# Side-chain swaps in a minibinder against Atg8C

The target is autophagy-related protein 8 C (Atg8C) from Monocercomonoides exilis.

Target sequence: MGKESAFKSKMSFEARKNEVDKIRRKYPDRIPIICEKSEKSAIPEMSQKKFLVQESITVGEFLTIIRKNIKLNASESIFLFVDNTIPSTGSPLSVVYEDYKSKHPKDDGFLYLTYAGEATFGNL

Starting binder: DDDDDDEDDEEIERRVRRAIREVLEINEDLLRDSDDDEPWQVIFIVRNPDSGRAVLVTAGPEEQSPNIAIIKVRVEDLNTGDIRIYEFSYLR

The predicted pose of the binder on its target:
């Protein structure tokens, strides 16, 4: 079950895997994340997409960082997706990461997240 | 005697200073080792679970000239909203 990532389209699998393997060996308590805007969403896009995150940070705390980087109004909602599923905001990223790896054992080792605005679920 | 609670703010600030040094070290290492053009953003949190205090420490390259890379470190107290910003320059 793969979603085409712009990052994956730009970097070879071997380059991505080598980078993750190096980082995980050197920083085993950090989560390497690629976080990209859904192509269907009209919200502003972050300039940043590659994150190295302390494993205890929760989905909700990471979402706060995304919200600040795209300057949404407080009334506007964004959603974070892993494999087309919205993870619990209280979950540590380490839990999300281990579940993701169990479902993608042959991938490069990045955790791939997608964010989207609420209007994406509207009739588009 | 619950001296731990009274000392938590001083301990958090020590841990924040350590986190700043650590994110800078990680960013320098990642800049040296990475060949792709997508920079890393490094994110730490320092928490006191007893008081609920949390300080977010984020570091990564900002916009840069061909000769100079700038790492911005953002320290945000999630309880008060206070923000401190530090900038560090590297020759490329």
């Amino acid at each position: 079950m793969g979603k085409e990532s712009a990052f994956k389209s730009k970097m070879s699998f071997e380059a991505r895997k080598n980078e993750v393997d190096k980082i995980r060996r050197k920083y085993p308590d950090r989560i390497p994340i690629i976080c990209e805007k859904s192509e269907k969403s009209a919200i502003p896009e972050m300039s940043q997409k590659k994150f190295l995150v302390q494993e205890s940070i929760t989905v909700g705390e990471f979402l706060t960082i995304i919200r600040k980087n795209i300057k949404l109004n407080a009334s506007e909602s964004i959603f974070l997706f892993v494999d087309n599923t919205i993870p619990s905001t209280g979950s540590p990223l380490s839990v999300v990461y281990e579940d993701y790896k169990s479902k993608h054992p042959k991938d490069d080792g990045f955790l791939y997240l997608t964010y989207a605005g609420e209007a994406t679920f509207g009739n588009l | 005697d619950d001296d731990d609670d009274d000392e938590d703010d001083e301990e958090i600030e020590r841990r924040v200073r350590r986190a700043i040094r650590e994110v800078l070290e990680i960013n320098e290492d990642l800049l040296r080792d990475s060949d792709d053009d997508e920079p890393w953003q490094v994110i730490f949190i320092v928490r006191n679970p007893d008081s609920g205090r949390a300080v977010l420490v984020t570091a990564g390259p900002e916009e840069q000239s061909p000769n100079i890379a700038i790492i911005k470190v953002r320290v945000e107290d999630l309880n008060t909203g206070d923000i401190r910003i530090y900038e560090f320059s590297y020759l490329r």

All structures and binding outcomes here come from computation rather than measurement.

## 1. Positions 41, 43, 44 and 56

Swapping Q to E at position 41, I to L at 43, F to Y at 44 and L to F at 56 should leave binding about the same. The first strand keeps its backbone hydrogen bonds to target K50, L52 and Q54. Binder L43 loses target I57, while the new aromatics add contacts without evident benefit.

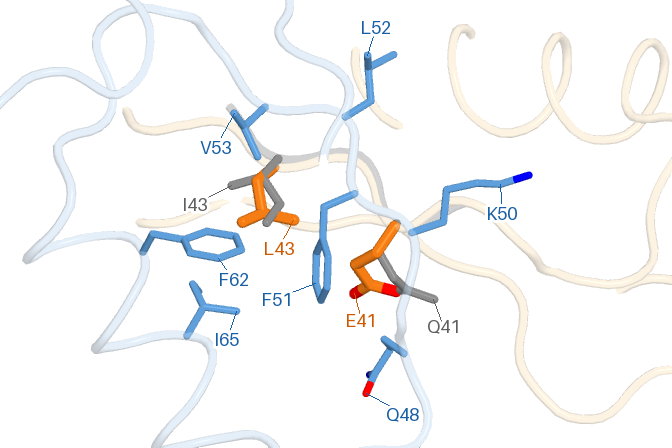
I to L at 43 and Q to E at 41 near target F51 and V53, with old side chains gray, new ones orange and target residues blue. Throughout, dashed lines are the polar contacts of just the one model drawn; the text goes by what most predictions agree on, which may be fewer bonds.

## 2. Positions 36 and 76

With D to N at position 36 and E to K at 76, predicted recognition matches the starting design. Loop residue N36 trades a salt bridge to target K50 for hydrogen bonds to K50 and E19. The third strand's salt bridge to target K68 disappears, apparently at little cost.

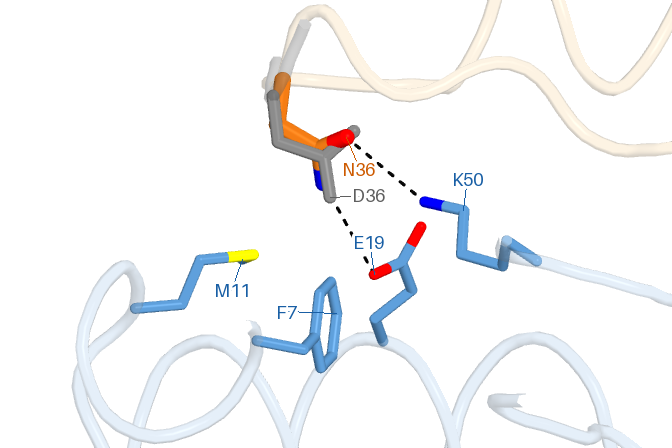
D to N at 36 near target E19 and K50.

## 3. Positions 47 and 74

For R to F at position 47 and R to W at 74, predicted affinity is far lower. Neither aromatic holds a target contact. Strand residue R74 merely sat near the like-charged target K68, whereas R47 hydrogen-bonded to target S56 and paired with E61, making it the likelier loss.

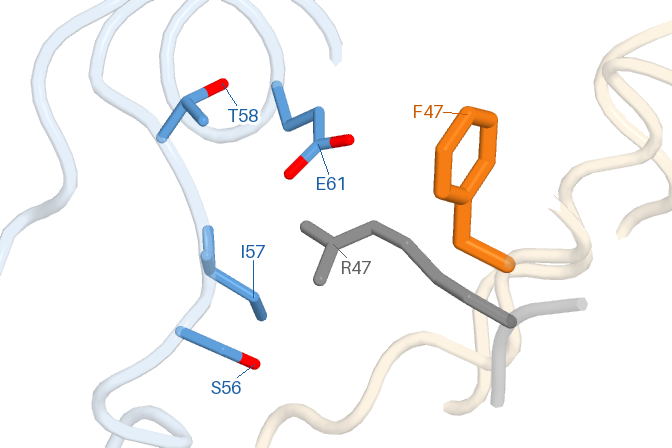
R to F at 47 near target S56 and E61.

## 4. Positions 36 and 47

Introducing D to L at position 36 and R to N at 47 should weaken binding. Leucine gives up the salt bridge to target K50, lying against M11, A15 and E19. The short, neutral asparagine loses target S56 and only grazes E61.

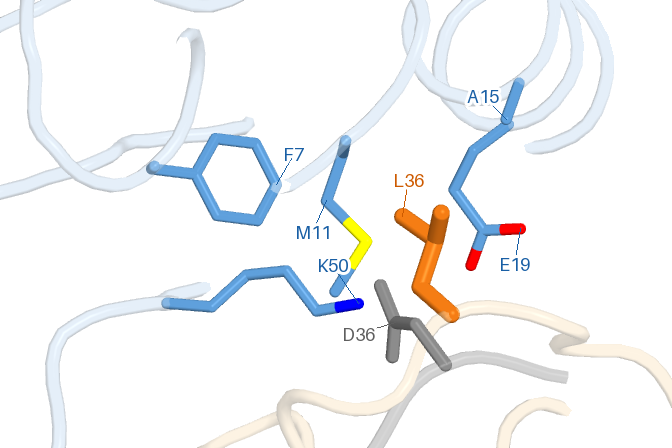
D to L at 36 near target M11, A15 and E19.

## 5. Positions 36 and 76

With D to E at position 36 and E to N at 76, modelled recognition is essentially unchanged. Salt bridges to target K50 and K68 both vanish. This tolerance suggests that the previous candidate suffered mainly from losing binder R47.

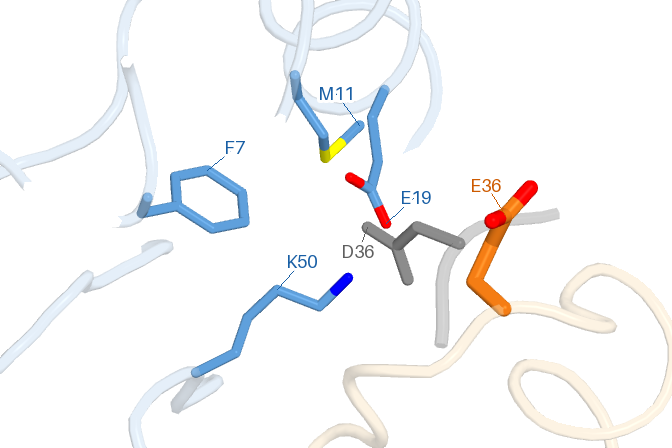
D to E at 36 near target M11, E19 and K50.

## 6. Positions 22 and 30

For E to D at position 22 and L to M at 30, both in the first helix, predicted affinity is lower. The shorter aspartate loses the salt bridge to target R30, while methionine still meets target I23. Neither swap is tested alone.

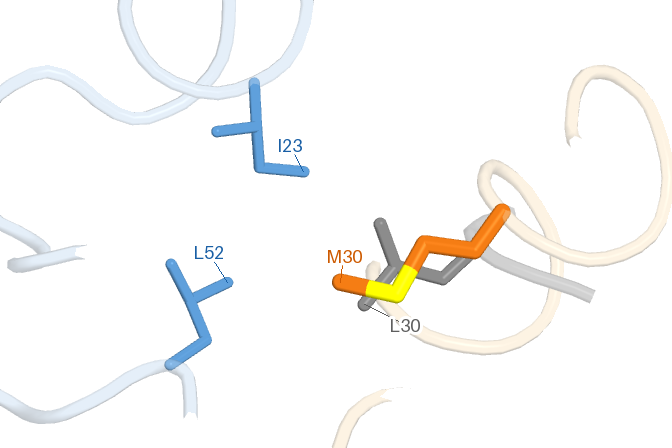
L to M at 30 near target I23 and L52.

## 7. Positions 26, 38, 40 and 44

Combining I to F at position 26, E to G at 38, W to Y at 40 and F to Y at 44 should make binding much weaker. Binder W40 filled a largely hydrophobic pocket including target I23, P32, L52 and F110; tyrosine misses P32. Glycine loses target K49 and may loosen the loop. Added contacts from binder F26 and Y44 do not compensate.

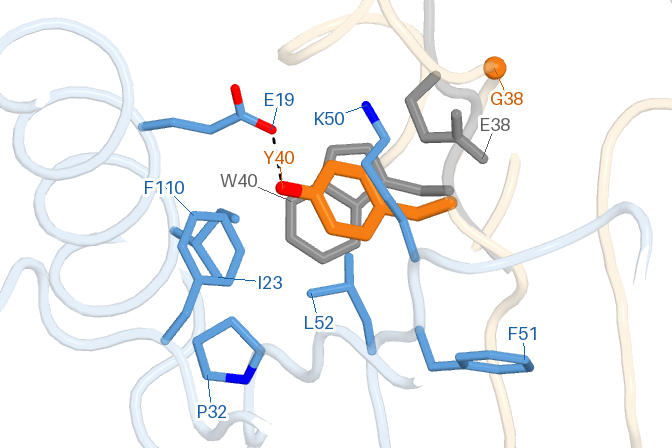
W to Y at 40 and E to G at 38 near target I23, P32, K50 and L52.

## 8. Positions 34, 37, 47 and 74

With S to A at position 34, D to G at 37, and R to Q at both 47 and 74, predicted recognition is poorer. The two loop positions had only marginal contacts. Binder Q47 hydrogen-bonds to target E61 but lacks arginine's charge and its hold on S56, a plausible cause.

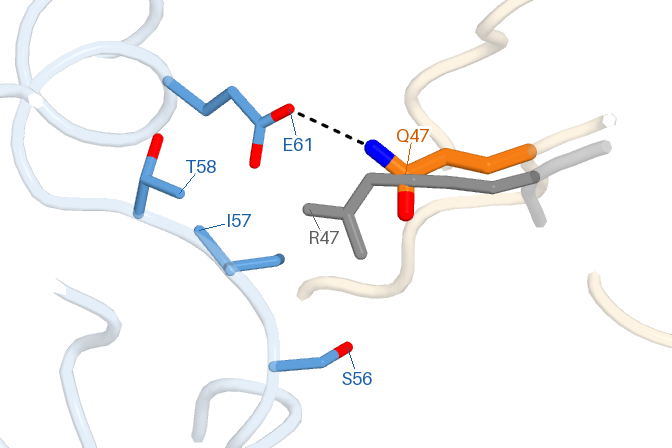
R to Q at 47 near target S56 and E61.

## 9. Positions 45 and 47

For I to N at position 45 and R to Q at 47, computed affinity is lower. Strand residue N45 gains a hydrogen bond to target S56, but Q47 scarcely reaches E61. The new bond seems a poor replacement for arginine's network.

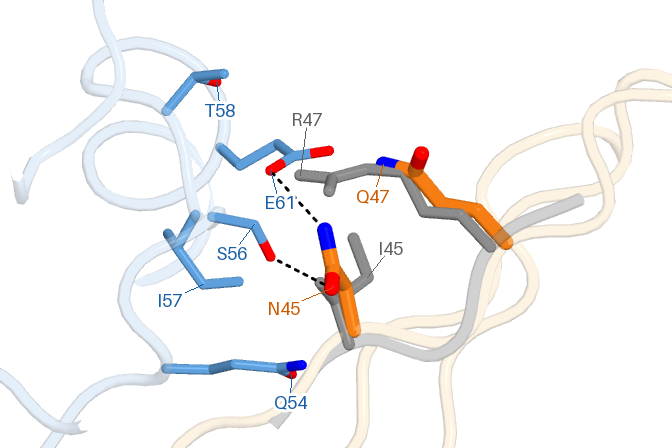
I to N at 45 and R to Q at 47 near target S56, I57 and E61.

## 10. Positions 22 and 38

Swapping E to Q at position 22 and E to A at 38 should make little difference to binding. Alanine loses target K49 but keeps the backbone hydrogen bond to K50. The salt bridge to target R30 goes again, so its loss alone probably does not explain candidate 6.

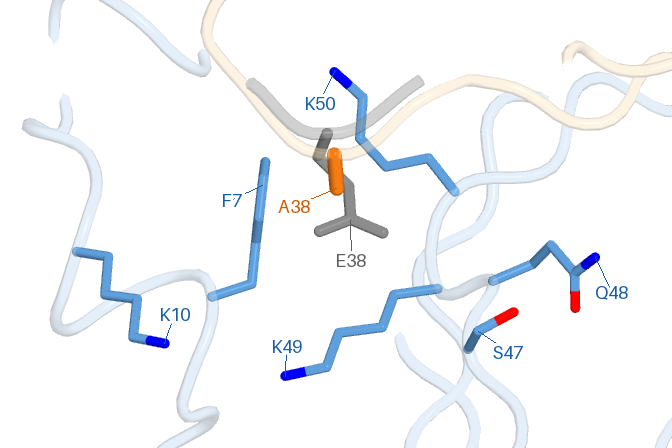
E to A at 38 near target K49 and K50.

## 11. Positions 24 and 41

With L to A at position 24 and Q to E at 41, predicted recognition improves, and this becomes the best design so far. Helix position 24 makes no lasting target contact, and E41 keeps glutamine's contacts. The backbone of binder P39 gains a hydrogen bond to target Q48 as binder E38 releases K49. The loop may sit better, but the contacts give no clear explanation.

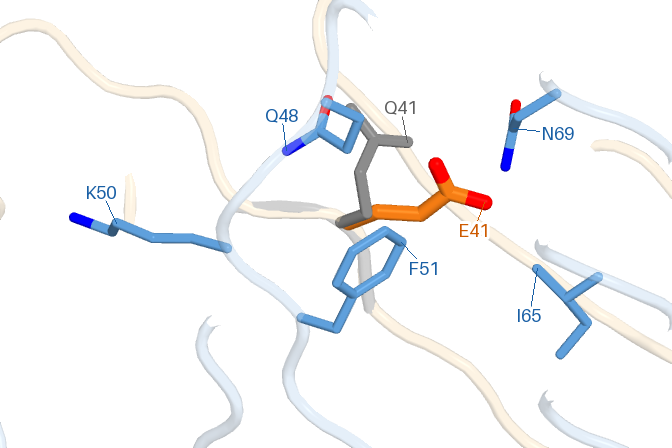
Q to E at 41 near target Q48, K50 and F51.

## 12. Positions 1, 28, 43 and 44

For D to S at position 1, E to F at 28, I to V at 43 and F to A at 44, predicted affinity exceeds that of candidate 11, and all these swaps carry forward. Positions 1 and 28 make no persistent target contact. Valine retains target V53, I57 and I65 but loses F51 and F62; alanine only brushes R30. Binder E41 gains a hydrogen bond to target N69. Smaller side chains may let the strand settle, though no swap is isolated.

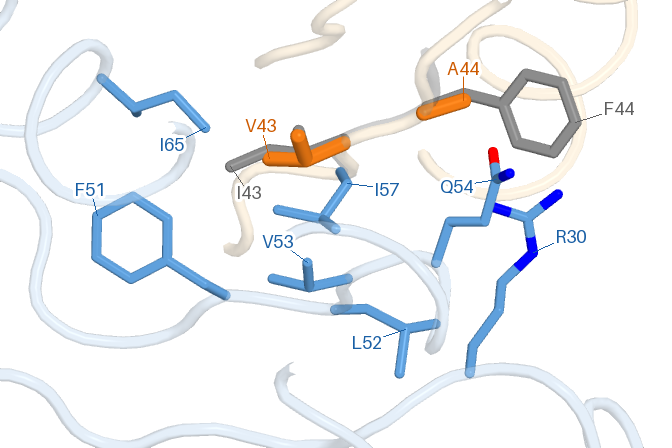
I to V at 43 and F to A at 44 near target R30, V53, I57 and I65.

## 13. Positions 40 and 65

Adding W to F at position 40 and S to T at 65 should leave binding comparable to candidate 12. Loop position 65 stays off the interface. Phenylalanine keeps most pocket contacts but loses target P32 and the hydrogen bond to E19. Losing P32 is therefore unlikely to explain candidate 7 by itself.

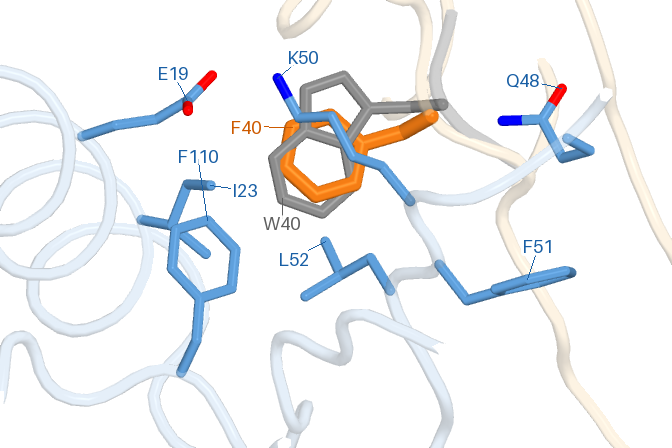
W to F at 40 near target E19, I23, L52 and F110.

## 14. Positions 26, 33, 41 and 44

With I to S at position 26, D to R at 33, E to H at 41 and A to Q at 44, expected recognition is level with the best design so far. Serine retains target Y27, while helix residue R33 approaches the like-charged target K26. Histidine drops the bond to target N69 but preserves the backbone pairing, which may matter more.

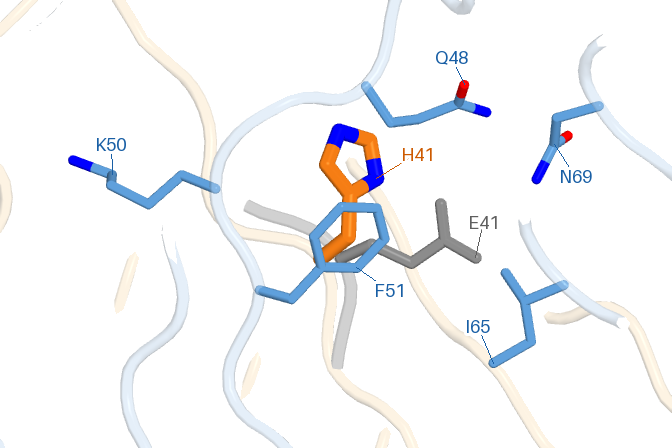
E to H at 41 near target Q48, F51 and N69.

## 15. Positions 38, 41, 47 and 78

For E to R at position 38, E to D at 41, R to Y at 47 and L to M at 78, predicted affinity is lower. Position 38 loses its salt bridge to target K10, while D41 gains one to target K49. Binder Y47 and M78 both contact target E61, but neither supplies arginine's charge or its bonds to S56, again a likely cost.

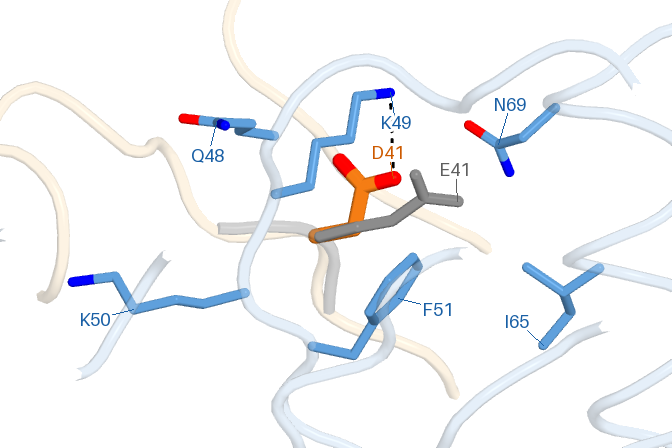
E to D at 41 near target K49 and F51.

## 16. Positions 26, 30, 38 and 78

Introducing I to V at position 26, L to D at 30, E to P at 38 and L to N at 78 should weaken binding greatly. Aspartate abandons target I23 and L52 for a salt bridge to K26, probably a poor exchange for hydrophobic contact. Proline may also reshape the loop, where binder D36 loses target M11 and K50.

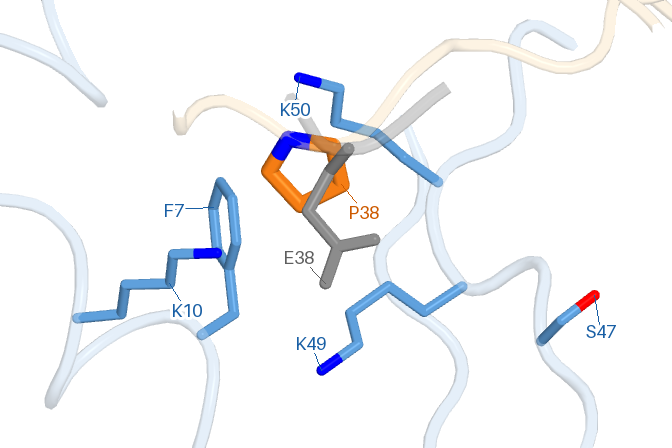
E to P at 38 near target F7, K49 and K50.

## The resulting design

Candidate 12 is the best overall, with a confidently modelled interface and tighter predicted binding than the start. It carries the swaps of candidates 11 and 12.

Final binder: SDDDDDEDDEEIERRVRRAIREVAEINFDLLRDSDDDEPWEVVAIVRNPDSGRAVLVTAGPEEQSPNIAIIKVRVEDLNTGDIRIYEFSYLR

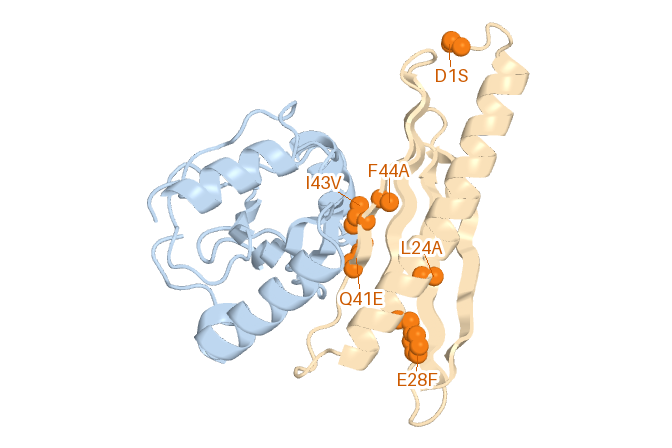
The final complex, with the target pale blue, the binder pale orange and side chains that differ from the start as orange spheres.

## What the predictions favor

The predictions favor a binder strand whose backbone at positions 41, 43 and 45 pairs with target K50, L52 and Q54. Position 40 suits an aromatic, W or F, in the pocket around target I23, L52 and F110. Position 43 suits an aliphatic side chain against target V53 and I65; the best design has valine there and alanine at 44.

Arginine at binder position 47, engaging target S56 and E61, is the most consistent preference: every candidate replacing it has weaker predicted binding, although always alongside other swaps. Leucine at binder position 30, against target I23 and L52, also appears worth keeping.

Salt bridges from binder positions 22, 36 and 76 seem dispensable. The predictions caution against replacing R47, putting an acid at 30, or placing glycine or proline at 38, though the last two rest on candidates with several simultaneous swaps.